The target was a DUF1492 domain-containing protein from Streptococcus, and the sequence used may be a single domain of it. Its site ran along a helical face of mixed hydrophobic and charged side chains and continued onto a neighbouring patch of helix and loop.

Target sequence: MKGQTFDSMPKSQSNDNRTEEMNIKAIDRIAELYQEIEKEYKEQEELVRAIEELEEPIENIVMRLLYIDGLPWSQIQRRLNCSNATIQRARDKAISHLSKIFDNNGSK

The starting design was a two-helix minibinder of 68 residues: MIDLLRRILRNVEELLELAEAIPEALSDRDRRMVRRTEEIYGKTAELLENFERNDRRAREEERGGRRR

In silico complex, binder last:
Amino acid sequence: MKGQTFDSMPKSQSNDNRTEEMNIKAIDRIAELYQEIEKEYKEQEELVRAIEELEEPIENIVMRLLYIDGLPWSQIQRRLNCSNATIQRARDKAISHLSKIFDNNGSK
Amino acid sequence: MIDLLRRILRNVEELLELAEAIPEALSDRDRRMVRRTEEIYGKTAELLENFERNDRRAREEERGGRRR
């Protein structure tokens, strides 16, 4: 036992009941966090896939270069030979399309 | 999108801190969850950096008074 003082409590025993309870609570919290992380990560994967599957070629290319590859705006302008306004319109349209996919309550 | 990514990283950081505090108490299943969580951390952090960088630059272009 390495010099930790957890077993120095007034119970006078190196009894690990409180340490075991703390470990059980930590393990339960880890499991809770893991379930939440996996749920949220699945949402992240869905958003990335939606970007990659955008049907409009200009929207698809602009969003991938901006956010998946992380290229600077000026480099995107040069590669695509587009004005800044054209890139901004493509981004805005892509964001609108993505929002409809995830906010769509068109269950009909 | 940025809020989702930040929530993931916050939860990841808390999980990893808990696991580091009780390494001897983790089962094999718990250790697999930790390794998976570390993979998620790397992927989510990279994506968040791209979103924050390029969202900030778009805002700066608008403030710079550049038309269009």

Every structure and effect described here came from computational prediction, and none was measured.

At the start, the binder's first helix lay along the target from Arg29 to Leu47. Its second helix ran back beside target Tyr34, Tyr41 and Gln44, then reached the patch from Leu66 to Trp73. Each new design was made from the best one so far, called the reference, and compared with it.

The first edit, R68Y, left predicted binding about the same. Binder Arg68 sat at the tip of the tail without a stable contact to the target, and tyrosine found none either. The starting design remained the reference.

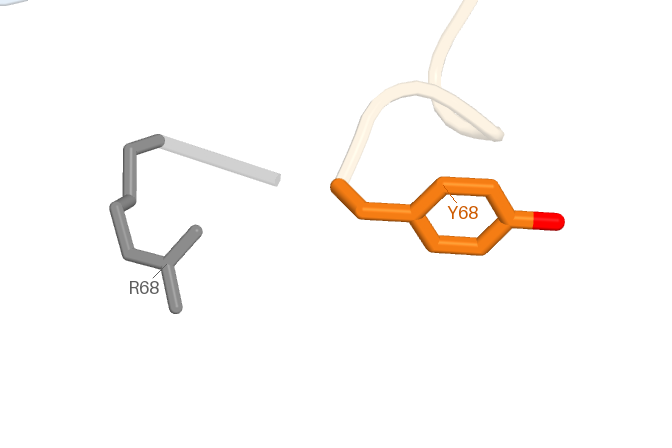
R68Y, with the old binder laid onto the new pose, the old side chain gray and the new one orange; target residues, blue in close-ups, are too distant to appear here. The close-ups each come from a single predicted structure, whose polar contacts are dashed; some don't hold up in repeat predictions, and the text doesn't count them.

E24G brought neither a predicted gain nor a loss, and was not kept. In the loop between the binder's helices, neither glutamate nor glycine engaged the target. A hydrogen bond appeared far away, between binder Glu61 and target Asn84, without evident benefit.

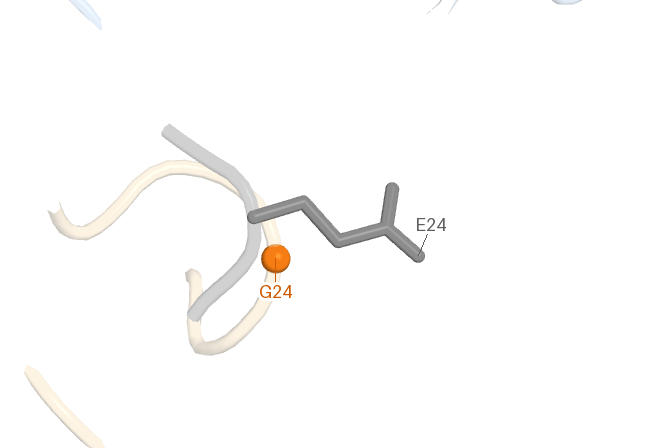
E24G, with no target residue near enough to draw.

M1Y+D30F produced a large predicted loss. Binder Met1 had rested against target Leu47, while Asp30, in the binder's second helix, had only grazed target Ile27. With both aromatic replacements, the binder could not be placed reliably on the target, so there were no trustworthy new contacts to interpret. Neither edit could be blamed alone, and both were dropped.

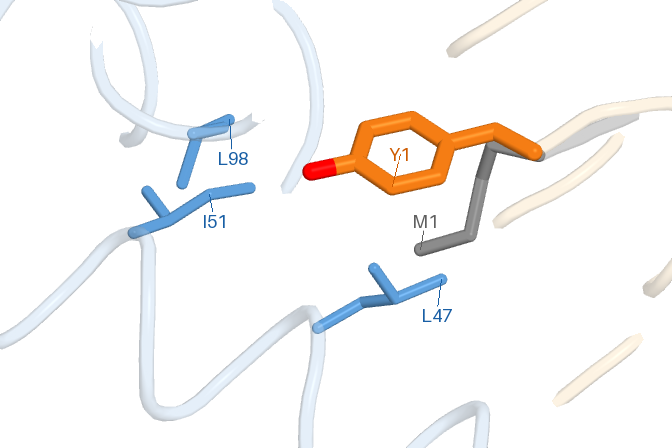
M1Y, shown with target Leu47, Ile51 and Leu98.

With R32E, the prediction was essentially unchanged. This second-helix position had no lasting target partner with either charge, which probably explained why the reversal was tolerated. Binder Glu61 again picked up a hydrogen bond to target Asn84, and the reference stood.

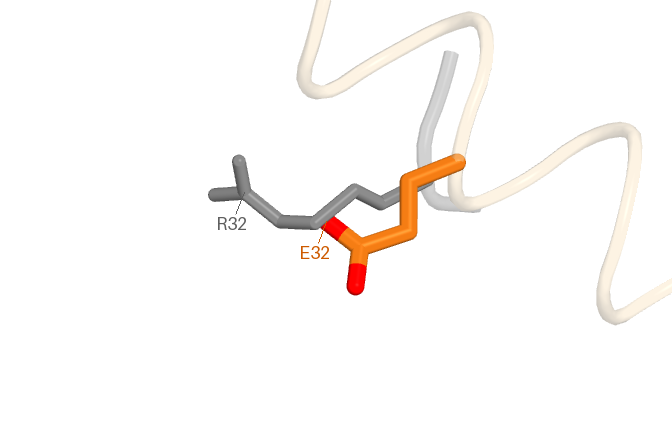
R32E, with no target residue within drawing distance.

I8W led to a large predicted loss and was discarded. Ile8, in the binder's first helix, lay against target Glu40, and so did the tryptophan, so the contacts did not explain the result. One possibility was that the broad indole ring fitted poorly into a space suited to a compact aliphatic side chain.

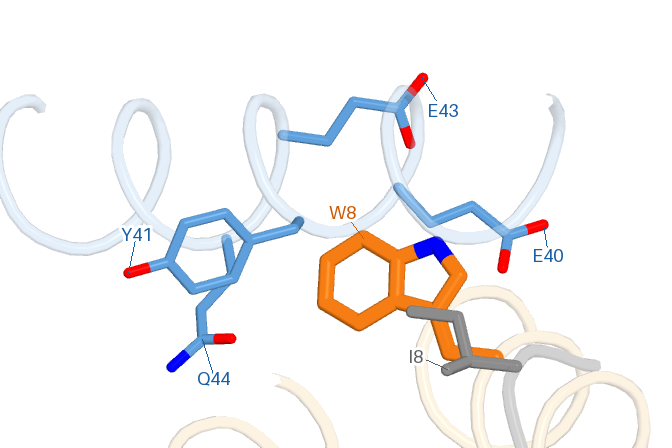
I8W beside target Glu40, Tyr41, Glu43 and Gln44.

The design carrying L15W showed a predicted loss. Binder Leu15 sat in a hydrophobic patch formed by target Ile30, Leu33, Tyr34 and Ile37. Tryptophan kept those partners and added a hydrogen bond to the Ile30 backbone. Nearby, binder Ile22 gained contact with target Ile30, but binder Ala25 and Arg36 lost their packing against target Asn23 and Tyr34, respectively. The larger ring may have disturbed its surroundings more than the new bond could repay. Leucine stayed.

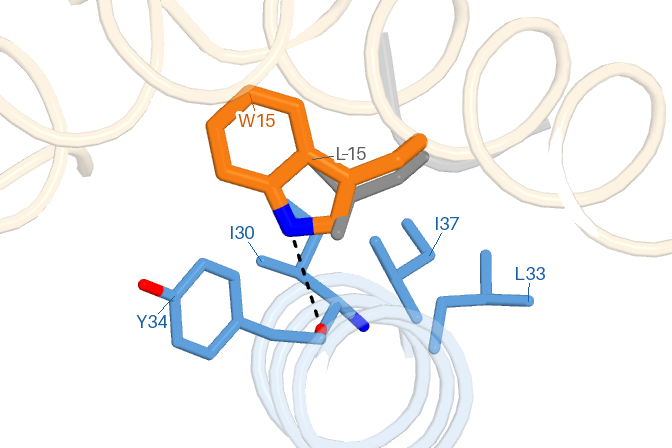
L15W among target Ile30, Leu33, Tyr34 and Ile37.

E61L gave a predicted gain. Near the end of the binder's second helix, Glu61 had only brushed target Asn84, whereas leucine settled against target Trp73. Binder Leu47 also came into contact with target Ile68. A nonpolar side chain probably covered the tryptophan ring more favorably than a carboxylate could. This design became the reference.

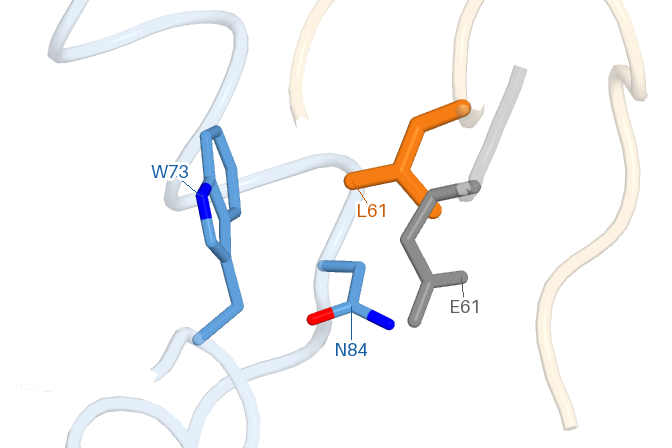
E61L with target Trp73 and Asn84.

N11H made no appreciable difference to the prediction. In the first helix, histidine did what asparagine had done, lying against target Leu33 and Ile37 and hydrogen bonding to Glu40. Among the shifts elsewhere, binder Arg7 gained packing against target Glu40, and binder Asn50 lost its bond to the backbone of target Ile68. Either polar side chain seemed adequate, and the edit was not carried forward.

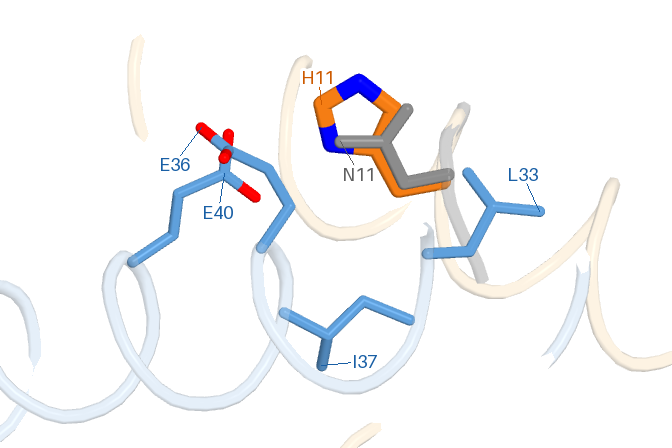
N11H alongside target Leu33, Glu36, Ile37 and Glu40.

A25E came out level with the reference. Alanine and glutamate at this binder loop position both leaned on target Asn23, and the added charge found no salt bridge. Binder Ile22 slipped away from target Ala26 at no apparent cost. Alanine was retained.

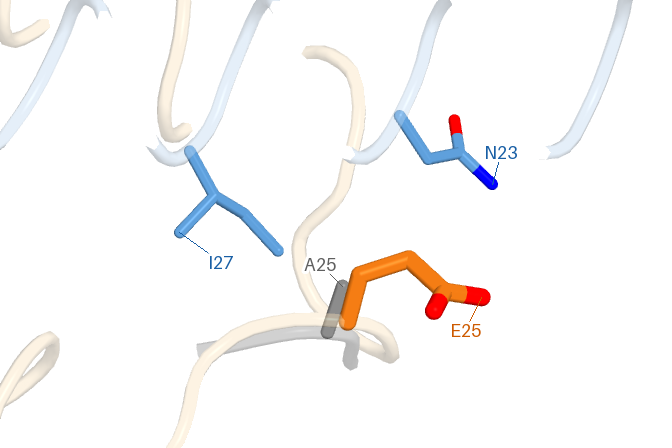
A25E near target Asn23 and Ile27.

A predicted loss followed from L61H. Binder Leu61 had covered part of target Trp73, but histidine made no persistent contact with the target. Since glutamate had also fared worse than leucine, hydrophobic packing was the likeliest source of this position's value, and a polar ring was apparently no substitute. The reference kept Leu61.

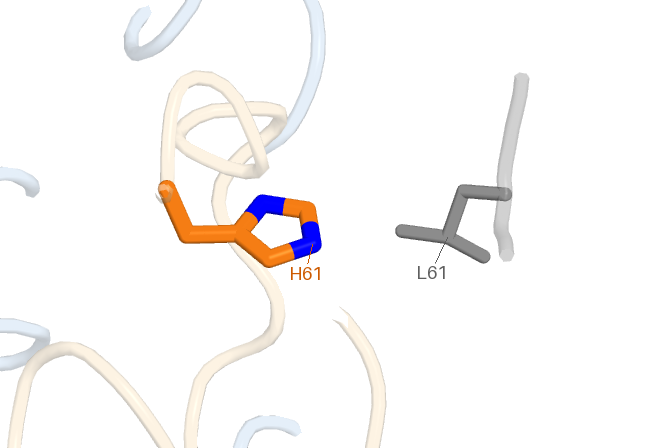
L61H, with the old binder laid onto the new pose and no target residue close enough to show.

For L47Q, the result was a large predicted loss. Binder Leu47, midway along the second helix, had nestled against target Gln44 and Ile68, while glutamine only skimmed Gln44, Val48 and Tyr67. Binder Thr44 lost both its hydrogen bond and its packing with target Gln44, and binder Asn50 lost its bond to the target Ile68 backbone, although binder Asn54 gained packing against target Trp73. Burying an amide without hydrogen-bond partners is costly, which may have loosened this whole stretch. The edit was rejected.

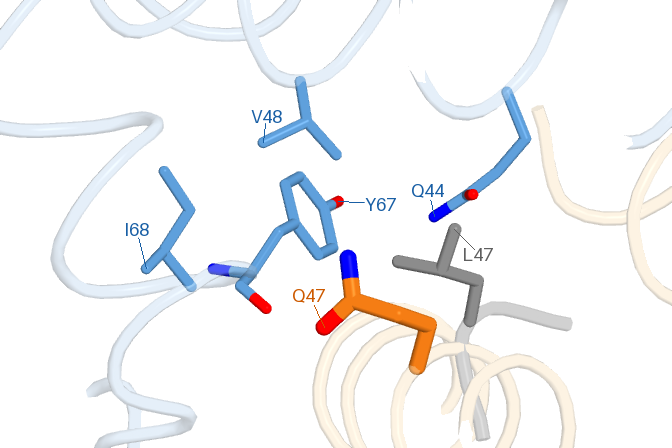
L47Q facing target Gln44, Val48, Tyr67 and Ile68.

E62R resulted in a predicted gain. Binder Glu62 had hydrogen bonded to target Gln88, but its negative charge lay close to that of target Asp92. Arginine preserved the hydrogen bond, added packing against Gln88 and formed a salt bridge with Asp92. Turning repulsion into attraction plausibly outweighed the nearby positive charge of target Arg91, along with the lost contacts of binder Ile22 with target Ala26 and binder Asn50 with target Ile68. The reference now carried E61L+E62R.

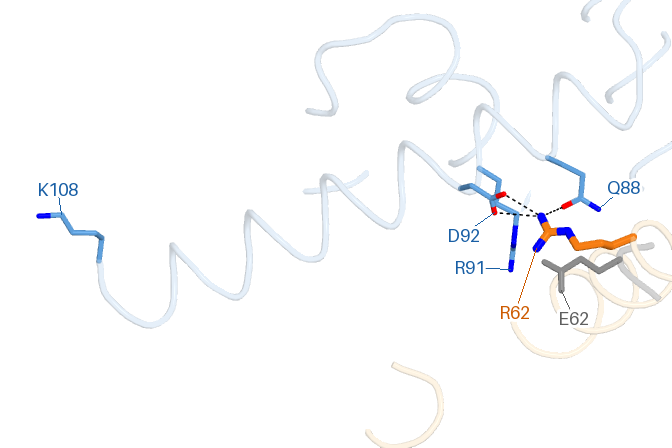
E62R with target Gln88, Arg91, Asp92 and Lys108.

Together, L18W+I22G gave a predicted loss. Binder Leu18 had lain against target Arg29 and Ile30; tryptophan kept Arg29 but traded the hydrophobic Ile30 for Lys25 and Ala26. In the binder's loop, glycine retained only some of Ile22's faint contacts, and Pro23 replaced Ala25 against target Asn23. Binder Lys43 also parted from target Tyr41. Poorer coverage of Ile30 or a more flexible loop could have been responsible, and neither edit was kept.

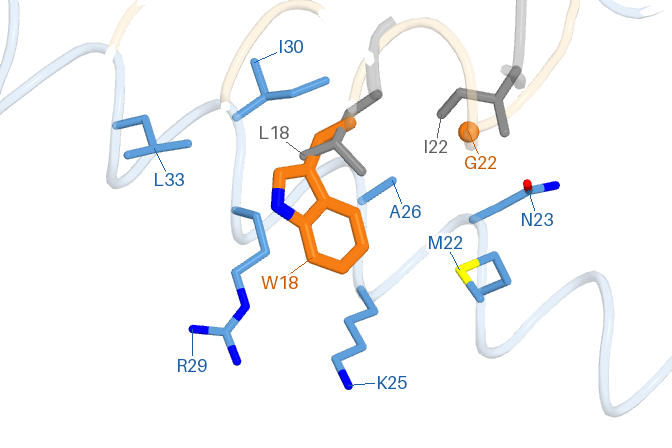
L18W+I22G, with target residues including Asn23, Lys25, Ala26, Arg29 and Ile30.

Predicted binding held steady with I22V. Binder Ile22 had lightly touched target Asn23, Ala26, Ile27 and Ile30, and the smaller valine sat against Ala26. Binder Lys43 again left target Tyr41, suggesting that this contact mattered little on its own. The reference did not change.

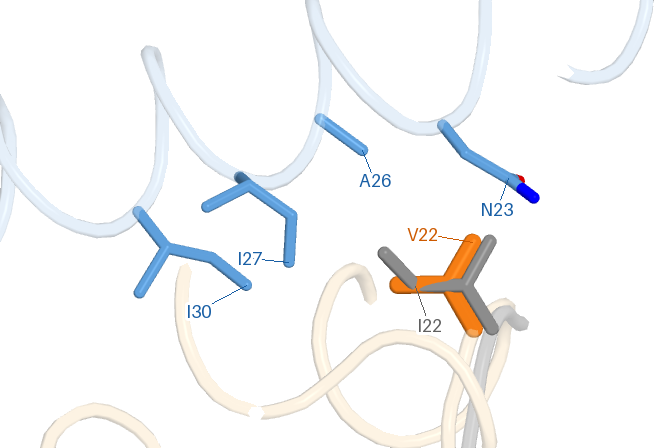
I22V beside target Asn23, Ala26, Ile27 and Ile30.

R36A was neutral in the prediction. Binder Arg36, in the second helix, had packed against target Tyr34 and formed a salt bridge with Glu38. Alanine kept only the tyrosine contact, while binder Asn50 regained its bond to the target Ile68 backbone and binder Lys43 lost target Tyr41. The salt bridge appeared dispensable, as ion pairs competing with water often are. The edit was not adopted.

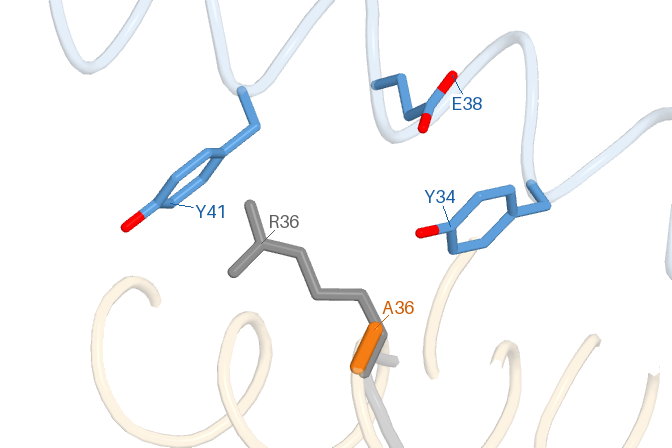
R36A with target Tyr34, Glu38 and Tyr41.

F51I caused a large predicted loss. Both binder Phe51 and its replacement contacted target Tyr67 from the second helix, so a change of partner could not account for it. A flat aromatic ring may have matched the tyrosine in a way that isoleucine, branched close to the backbone, could not. Phenylalanine stayed in the reference.

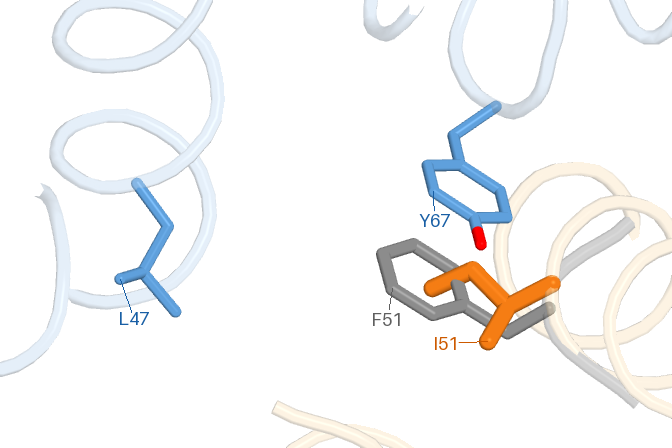
F51I next to target Leu47 and Tyr67.

The pair E14K+R57I registered a predicted loss and was set aside. Binder Glu14 had formed a salt bridge with target Arg29; lysine kept the packing against target Leu33 but put a positive charge beside that arginine. At binder position 57, isoleucine lay against target Trp73 as arginine had, though binder Asn54 lost a backbone hydrogen bond to Trp73. Charge repulsion was a plausible cause, but neither edit was tested alone.

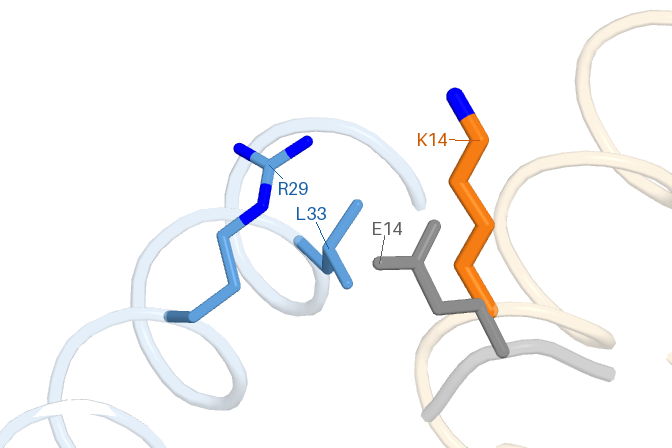
E14K with target Arg29 and Leu33.

N50M+R68H yielded a predicted loss. Binder Asn50 had hydrogen bonded to the backbone of target Tyr67. Methionine still touched Tyr67 and Gly70 but had no side-chain donor for that bond, and binder Asn54 lost its backbone bond to target Trp73. New packing elsewhere, including binder Met1 against target Ile95 and Leu98, did not compensate. Binder position 68 remained free of the target, so suspicion fell on N50M, without proof. Both edits were dropped.

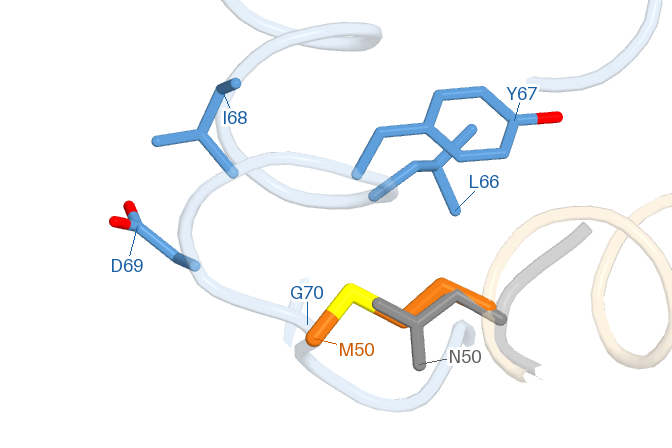
N50M beside target Leu66, Tyr67, Ile68, Asp69 and Gly70.

With N50H+N54Q came a predicted gain. Binder His50 kept asparagine's bond to the target Tyr67 backbone, restored the one to Ile68 and extended its packing to Asp69. Binder Gln54 preserved the bonds to the backbones of target Leu66 and Leu71, and hydrogen bonded to Trp73 in place of the earlier backbone-mediated bond. These slightly larger polar side chains may have fitted the target's exposed backbone better, although the credit could not be divided between them. Both edits entered the reference.

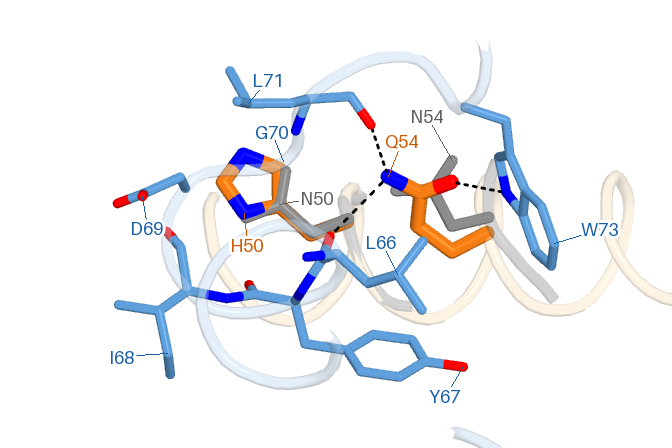
N50H+N54Q with target Leu66, Tyr67, Ile68, Asp69, Gly70, Leu71 and Trp73.

The best design overall carried N50H+N54Q+E61L+E62R, all in the second helix. It showed a large predicted gain over the start and a confidently modelled interface.

Final sequence: MIDLLRRILRNVEELLELAEAIPEALSDRDRRMVRRTEEIYGKTAELLEHFERQDRRARELRRGGRRR

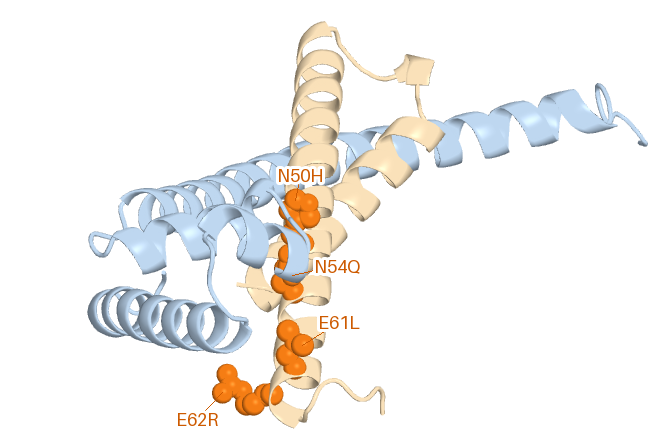
The whole final complex, with the target pale blue, the binder pale orange and the side chains that differ from the start as orange spheres.

Along the target's helical face, the predictions favored moderately sized aliphatic side chains: binder Ile8 against target Glu40, Leu15 in the patch from Ile30 to Ile37, and Leu47 against Gln44. On the neighbouring patch, they favored aromatic Phe51 against target Tyr67 and hydrogen-bond donors at binder positions 50 and 54 facing the target backbone, with histidine and glutamine the best pair tried. Further along, they preferred nonpolar Leu61 on target Trp73 and positive Arg62 beside target Asp92.

The choices to avoid, by these predictions, were tryptophan at binder position 8 or 15, a polar replacement for leucine at 47 or 61, and isoleucine at 51. Paired edits argued more tentatively against a positive charge at 14 and methionine at 50. The single edits tried at binder positions 11, 22, 24, 25, 32, 36 and 68 changed little, suggesting that these offered the most freedom once the hydrophobic contacts, backbone hydrogen bonds and matched charges were in place.